# Reshaping a helical minibinder against a Bacillaceae STAS domain

The starting design was a 69-residue helical minibinder directed at a STAS domain-containing protein from Bacillaceae. All structures and outcomes described here were computed from models of the interface, not measured.

Target sequence: MIYSFGEKEKERLILNPTIKINQFDGNQLFVIEGKLSYGRTQSIKEVLIEAIDHESPAYVFDLTELKAIDSTGMGLFVTFLKYIENEKQVHLIIQKGFIKELFHIAKLDQLFIISENIEDCKGESG

Starting design: MDFDKLFREFRRNLLKLLRNNPDAVEALGFDDDDVDDDDDSAASIARKFSKGFRRALKENEFLRFKAAQ

The predicted pose of the binder on its target:
């Protein structure tokens, strides 16, 4: 018996990023784990762009399990914005730490809603 | 948006961030071309990463050219 999709995706967690595509609070959710580096960013870009649900009112990236990111990986999120309607918000869930600060000094908090916990994306619903 | 200013400020702030968080350099990945340099100082790391980030954003420059028409 096979378990959920998570087990197959976890086989690539250490060396390759994994993407899980789901929903959270009615929004499309992308969970990215592992290392988002140059050799992986191009394939991840193609998966993300093809997977966009254009009916989704907003988008959420759960980066809490992201271990490393290169400059190309940071650019990936700006690229994503080019493929969705401008009025739609994109949330980046990044745990407290260096990667979160990296996004802030890059001024990406002017393009994205950056939070530490995915529950913060629910607004006041809980 | 003034991209030259953005990248100068980013490099400067990344240097400060690395100096305040020296163990955090593990969270930075680099393009193979960017890691051929033997210098691993915080200043060199900030320069290489910001150069790569500028390069990545220039690859997305298509929408800027279209908007400027």
């Amino acid at each position: 018996m096979i378990y959920s999709f998570g087990e197959k995706e976890k086989e690539r967690l250490i060396l390759n990023p994994t993407i899980k595509i789901n929903q959270f609070d009615g929004n499309q959710l992308f969970v990215i784990e592992g290392k988002l580096s140059y050799g992986r960013t191009q394939s991840i870009k193609e998966v993300l762009i093809e997977a966009i649900d254009h009916e989704s009112p907003a988008y959420v990236f759960d980066l809490t399990e992201l271990k490393a990111i290169d400059s190309t990986g940071m650019g990936l999120f700006v690229t994503f914005l080019k493929y969705i309607e401008n009025e739609k918000q994109v949330h980046l869930i990044i745990q407290k730490g260096f990667i979160k600060e990296l996004f802030h000094i890059a001024k990406l908090d002017q393009l994205f809603i950056i939070s530490e916990n995915i529950e913060d994306c629910k607004g006041e619903s809980g | 948006m003034d991209f030259d200013k953005l990248f100068r400020e980013f490099r400067r702030n990344l240097l400060k961030l690395l100096r305040n968080n020296p163990d955090a350099v593990e969270a930075l990945g680099f393009d193979d071309d960017d890691v051929d340099d033997d210098d691993d100082s915080a200043a060199s790391i900030a320069r290489k990463f910001s150069k790569g980030f500028r390069r990545a954003l220039k690859e997305n420059e298509f929408l800027r050219f279209k908007a400027a028409q």

The binder's first two helices laid F10, L14, L17, L18, A24 and L28 over a largely hydrophobic target surface formed by F98, L102, I105 and A106. Binder A27 and G29 made backbone hydrogen bonds with target I69. From the third helix, F49, F53 and L57 covered target M74 and V78, while N60 hydrogen-bonded to target T79. This design was the first reference for comparison.

## L14E/G52A/A56L

Where L14E/G52A/A56L was made, predicted affinity fell sharply. No reliable pose emerged. Binder L14 had rested on target F98 and I105, so burying a carboxylate there was a plausible cost. The other replacements added bulk near target S71 and may have contributed.

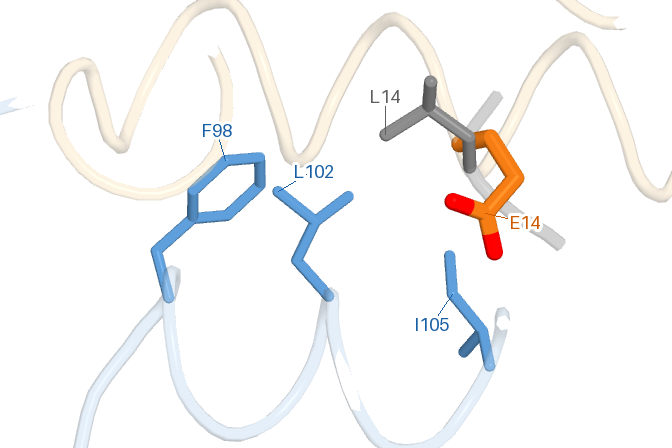
L14E near target F98, L102 and I105, overlaid on the earlier pose, with the old side chain gray, the new one orange and target residues blue. Only one of the repeated predictions is pictured each time, with dashes for its possible hydrogen bonds; the text counts only contacts that most of the models share.

## L6Y/N13R/E61G/Q69L

Compared with the reference, L6Y/N13R/E61G/Q69L was computed to favor binding, and it became the new reference. Binder Y6 kept leucine's contact with target K107 and added packing and a hydrogen bond to the backbone of target A106, a task suited to a ring with a polar tip. Binder L69 also reached target K107, while R13 stayed on target I105. No replacement could be credited alone.

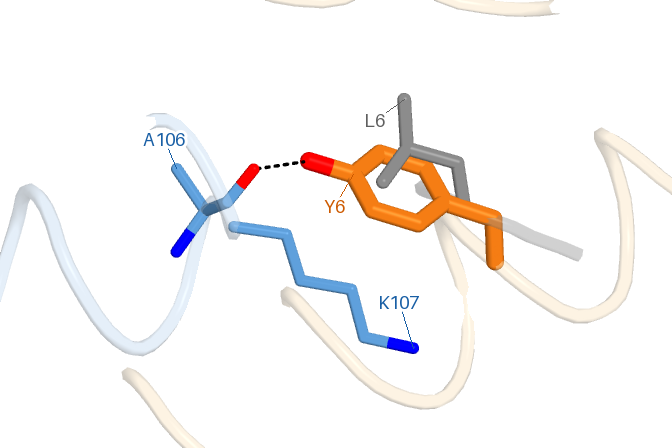
L6Y beside target A106 and K107.

## L14Y/L17A/D31E/F53Q

Against the target, L14Y/L17A/D31E/F53Q made for a much worse predicted binder. The model could not place it convincingly. Binder L17 had covered target F98 and E101, and F53 had covered target M74, G75 and A106. Shrinking one and making the other polar, while enlarging L14, probably disrupted the hydrophobic center.

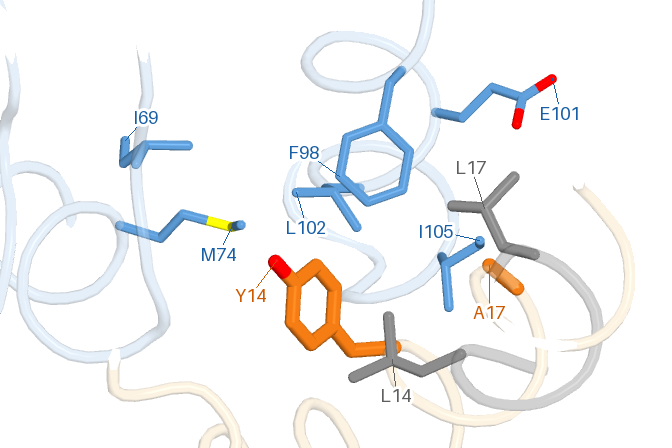
L14Y/L17A among target I69, M74, F98, E101, L102 and I105.

## F30V/F53W/A56E

With F30V/F53W/A56E, modelled affinity was roughly preserved, and the reference stood. Binder W53 reached target L108, and E56 settled against target T72 and G75. Binder F10 and L57, however, let go of target M74 and V78, so gains and losses may have cancelled.

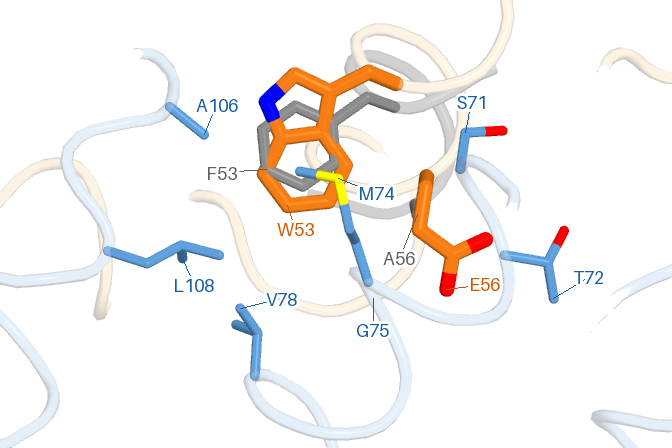
F53W/A56E among target S71, T72, M74, G75, V78, A106 and L108.

## L14I/F49M/R64M

The computed effect of L14I/F49M/R64M on binding was negative. Binder M49 lost the contact that phenylalanine had made with target M74. Binder M64 could not reproduce arginine's hydrogen bonds to target N86 and the L81 backbone. These losses perhaps outweighed the new contact between binder I14 and target L102.

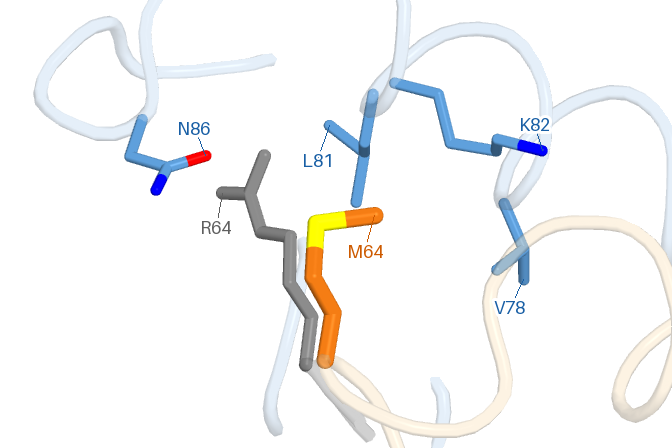
R64M near target V78, L81, K82 and N86.

## D31S/R64F/L69Q

D31S/R64F/L69Q left predicted binding about unchanged and was not kept. Binder F64 exchanged arginine's hydrogen bonds for packing on target K107, L108 and L111. Meanwhile, binder F65 and A68 left target L111, and Q69 left target K107. Contact seemed to be redistributed rather than added.

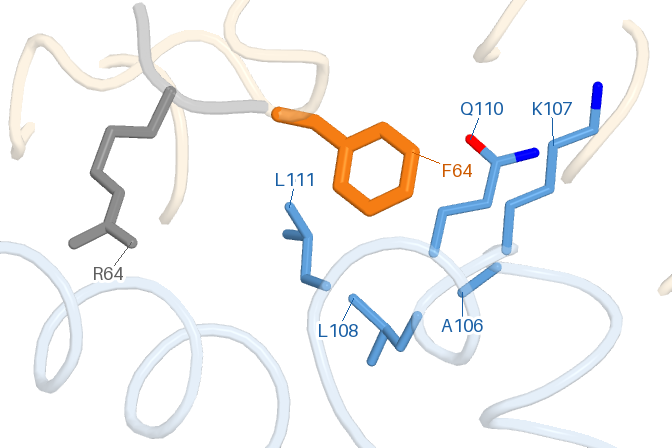
R64F near target A106, K107, L108, Q110 and L111, with the old binder overlaid on the new pose.

## D31E/N60Q/A68R

Where D31E/N60Q/A68R was introduced, expected affinity held about level, so the reference remained. Binder Q60 packed on target T79, and R68 hydrogen-bonded to the backbone of target N86. Such peripheral polar contacts may barely repay the water they displace.

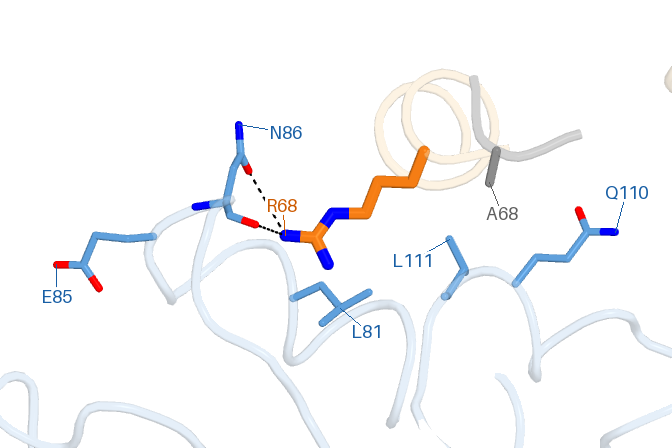
A68R near target L81, E85, N86, Q110 and L111.

## F10Y/L17D/N21I/R64F

F10Y/L17D/N21I/R64F was computed to be strongly negative for binding. No dependable complex was obtained. Binder F10 had sat among target M74, L102, I105 and A106, an unpromising place for a hydroxyl. L17D brought negative charge toward target F98 and E101. R64F had been tolerated before, making these two the likelier causes.

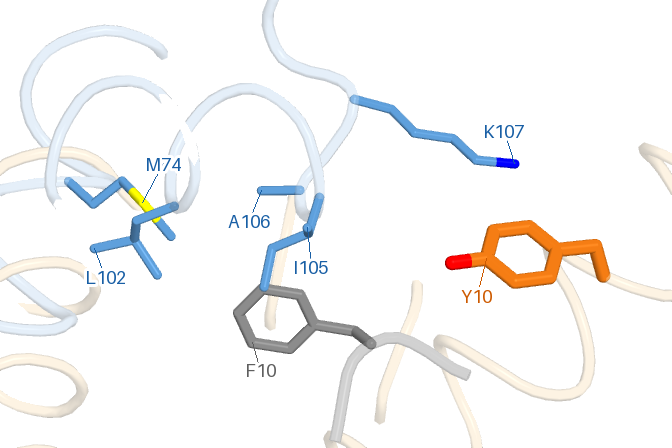
F10Y near target M74, L102, I105, A106 and K107, overlaid on the earlier pose.

## F10Y/A27Q/G29F/G52L

F10Y/A27Q/G29F/G52L made for a far poorer binder in the prediction. Binder Y10 kept target I105 and A106 but lost M74 and L102, consistent with its hydroxyl fitting badly. Binder Q27 retained its backbone bond to target I69, and F29 gained one, along with packing on target K35. Replacing two glycines may also have strained the binder.

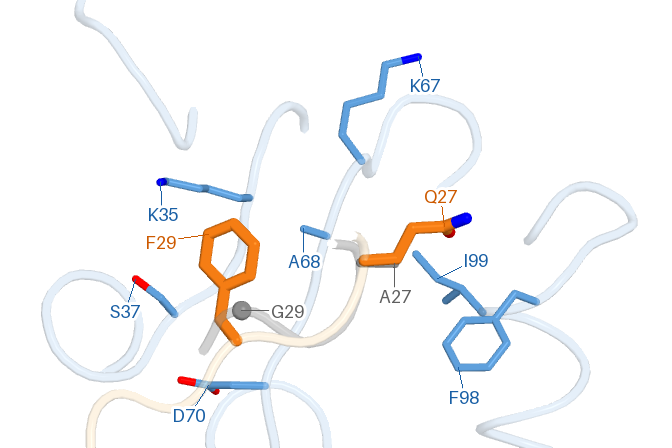
A27Q/G29F near target K35, S37, K67, A68, D70, F98 and I99.

## L18I/A27Q/F53W

With L18I/A27Q/F53W, predicted affinity climbed, and the variant became the reference. The larger ring of binder W53 again reached target L108. Binder I18 withdrew from target F98, but N21 moved onto it, L28 gained target L102, and N60 regained its hydrogen bond to target T79. F53W had earlier been part of a neutral variant and A27Q of a poor one, so the benefit could not be pinned on either.

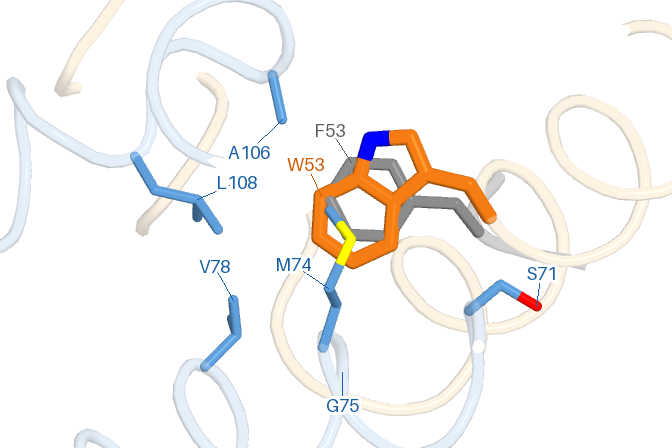
F53W among target S71, M74, G75, V78, A106 and L108.

## D32P/D34K/A56E/G61D

Against the reference, D32P/D34K/A56E/G61D was computed as positive for binding, and it was carried forward. Binder E56 packed on target T72 and G75, while D61 touched target V78 and formed a salt bridge with K82. That charge pairing may have helped offset binder N60's departure from target T79. Binder P32 and K34 had no lasting contact, so any effect of theirs was presumably indirect.

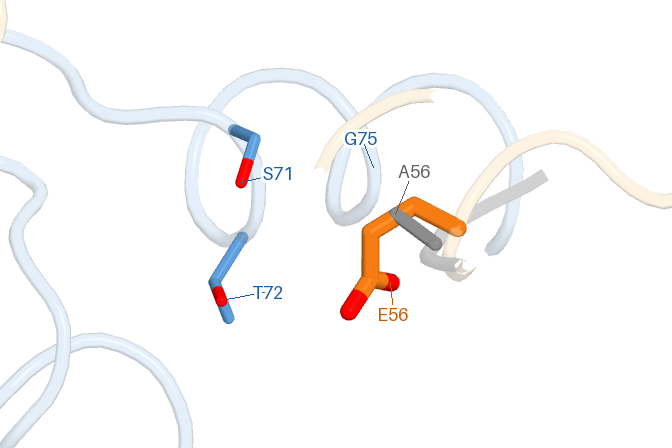
A56E beside target S71, T72 and G75.

## Y6D/L28Y/F49Y/F65W

Y6D/L28Y/F49Y/F65W gave a much weaker modelled binder. The pose moved. Binder Y49 hydrogen-bonded to the backbone of target I69, D70 and S71, but binder Q27 lost its own bond to target I69. Binder D6 gave up target A106, Y28 lost target L102, and W65 lost target K107. The new hydrogen bonds apparently could not compensate.

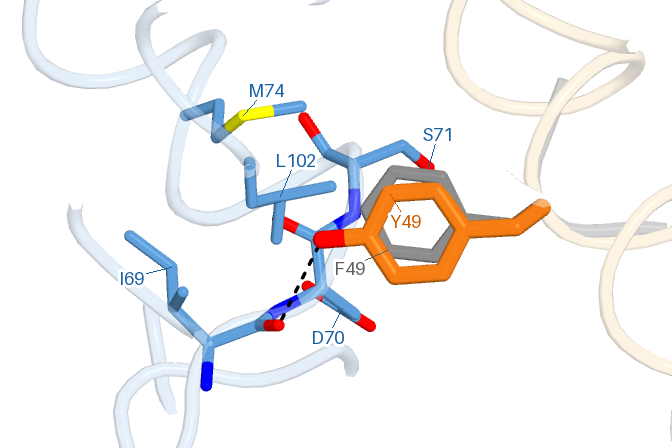
F49Y among target I69, D70, S71, M74 and L102.

## A24M/E26W/Q27A/L28W

Where A24M/E26W/Q27A/L28W was made, computed affinity slipped. Binder M24 and W28 still covered target F98, and W26 found target I14. However, binder position 27 lost its backbone bond to target I69. Alanine had supported that bond in the starting design, so the bulkier neighbors probably displaced the helix.

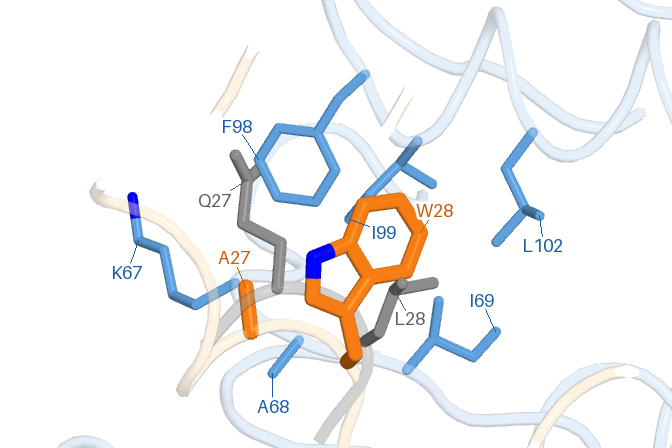
Q27A/L28W near target K67, A68, I69, F98, I99 and L102.

## Y6M/E26M/F49Y/R64A

The predicted outcome of Y6M/E26M/F49Y/R64A was heavily negative for binding. The binder shifted, none of the replaced residues held a stable contact, and the salt bridge to target K82 disappeared. This variant and Y6D/L28Y/F49Y/F65W both removed Y6 and introduced Y49, leaving either replacement a plausible cause.

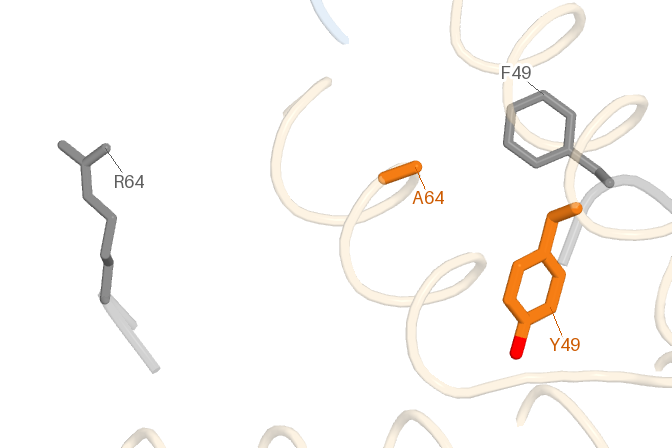
F49Y/R64A, with the old binder overlaid on the new pose and no target residue near enough to draw.

## R13K/L14W/L28Y/F65H

Against the target, R13K/L14W/L28Y/F65H was expected to be a far worse binder. Binder W14 and Y28 both pressed on target F98, the pose changed, and binder Q27 again lost its bond to target I69. The larger rings may have wedged the helices away. Binder H65 also abandoned target K107 and L111.

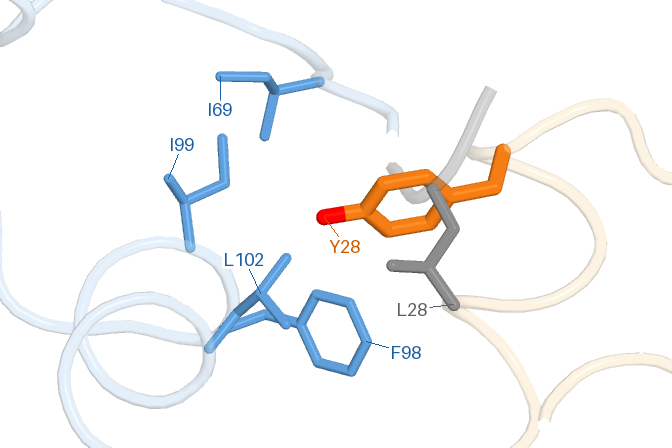
L28Y near target I69, F98, I99 and L102.

## M1Q/A42L/K48D/K66F

With M1Q/A42L/K48D/K66F, modelled affinity rose, giving a new reference. Binder F66 packed on target K107 and L111, where a ring can cover both lysine's aliphatic stem and leucine. Binder N60 returned to target T79, although D61 lost its salt bridge. The other replaced residues made no sustained contact, but indirect contributions could not be excluded.

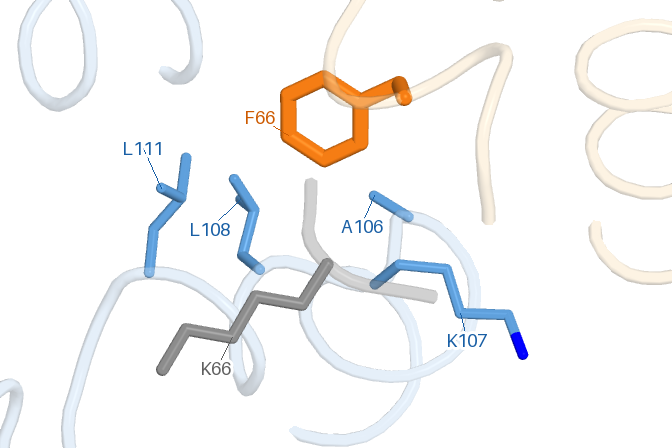
K66F near target A106, K107, L108 and L111, with the old binder overlaid on the new pose.

## R13L/L17R/W53M/F66M

R13L/L17R/W53M/F66M was computed to be unfavorable for binding. Binder L13 removed a positive charge near target K107, and R17 formed a salt bridge with target E101 but lost L102. Binder M53 lost target A106 and L108, and M66 lost target K107 and L111. Better charge pairing seemingly did not repay the lost packing.

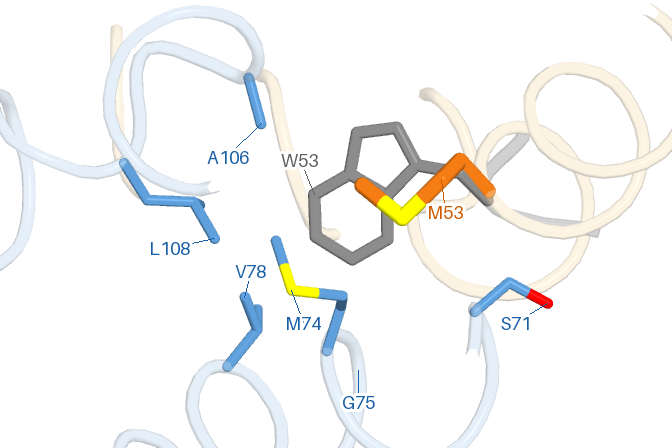
W53M among target S71, M74, G75, V78, A106 and L108.

## E9R/Q27L/E56K/F62M

E9R/Q27L/E56K/F62M made for a weaker predicted binder. Binder L27 and K56 kept their predecessors' contacts, while M62 lost target L81 and Y6 stopped packing on target A106. The positive charge added at binder positions 9 and 56 may also have mattered, but the contacts did not single out a cause.

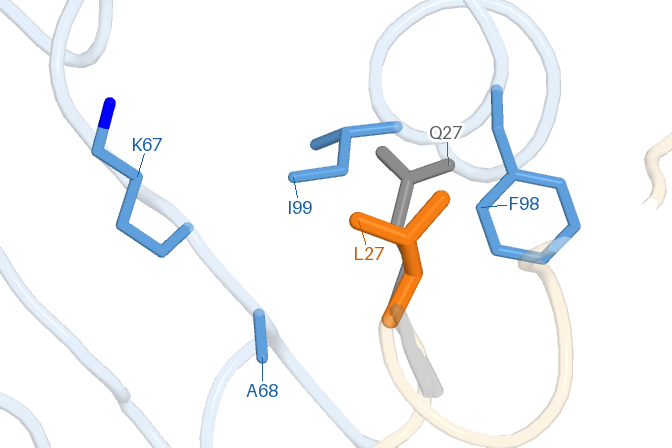
Q27L near target K67, A68, F98 and I99.

## What the target wants from a binder

The best design was the reference established by M1Q/A42L/K48D/K66F, which also carried the replacements from the earlier accepted variants. It was predicted to bind far better than the start, with a confidently modelled interface.

Final design: QDFDKYFREFRRRLLKLIRNNPDAVEQLGFDPDKVDDDDDSLASIARDFSKGWRRELKENDFLRFFAAL

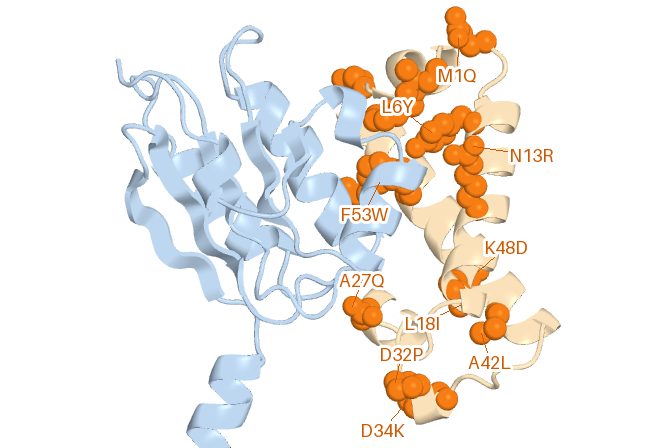
The final complex, with the target pale blue, the binder pale orange and side chains that differ from the start shown as orange spheres.

Replacements were always made in groups, so preferences at single positions remained inferences. The predictions favored a closely fitted hydrophobic center: binder F10, L14, L17 and L28 over target F98, L102, I105 and A106, with F49 and a large aromatic at position 53 around target M74. They also favored preserving the backbone bond from binder position 27 to target I69, which alanine, glutamine and leucine could all make.

At the edges, the preferred design placed binder Y6 against target A106 and K107, with F62, F65 and F66 around target L111. Polar binder residues E56 and N60 lay against target T72 and T79.

The predictions argued against charge at binder positions 14 and 17, tyrosine at 10 or 49, large rings at 14 or 28, and replacing G52. Extra hydrogen bonds or salt bridges did not rescue variants that gave up central packing.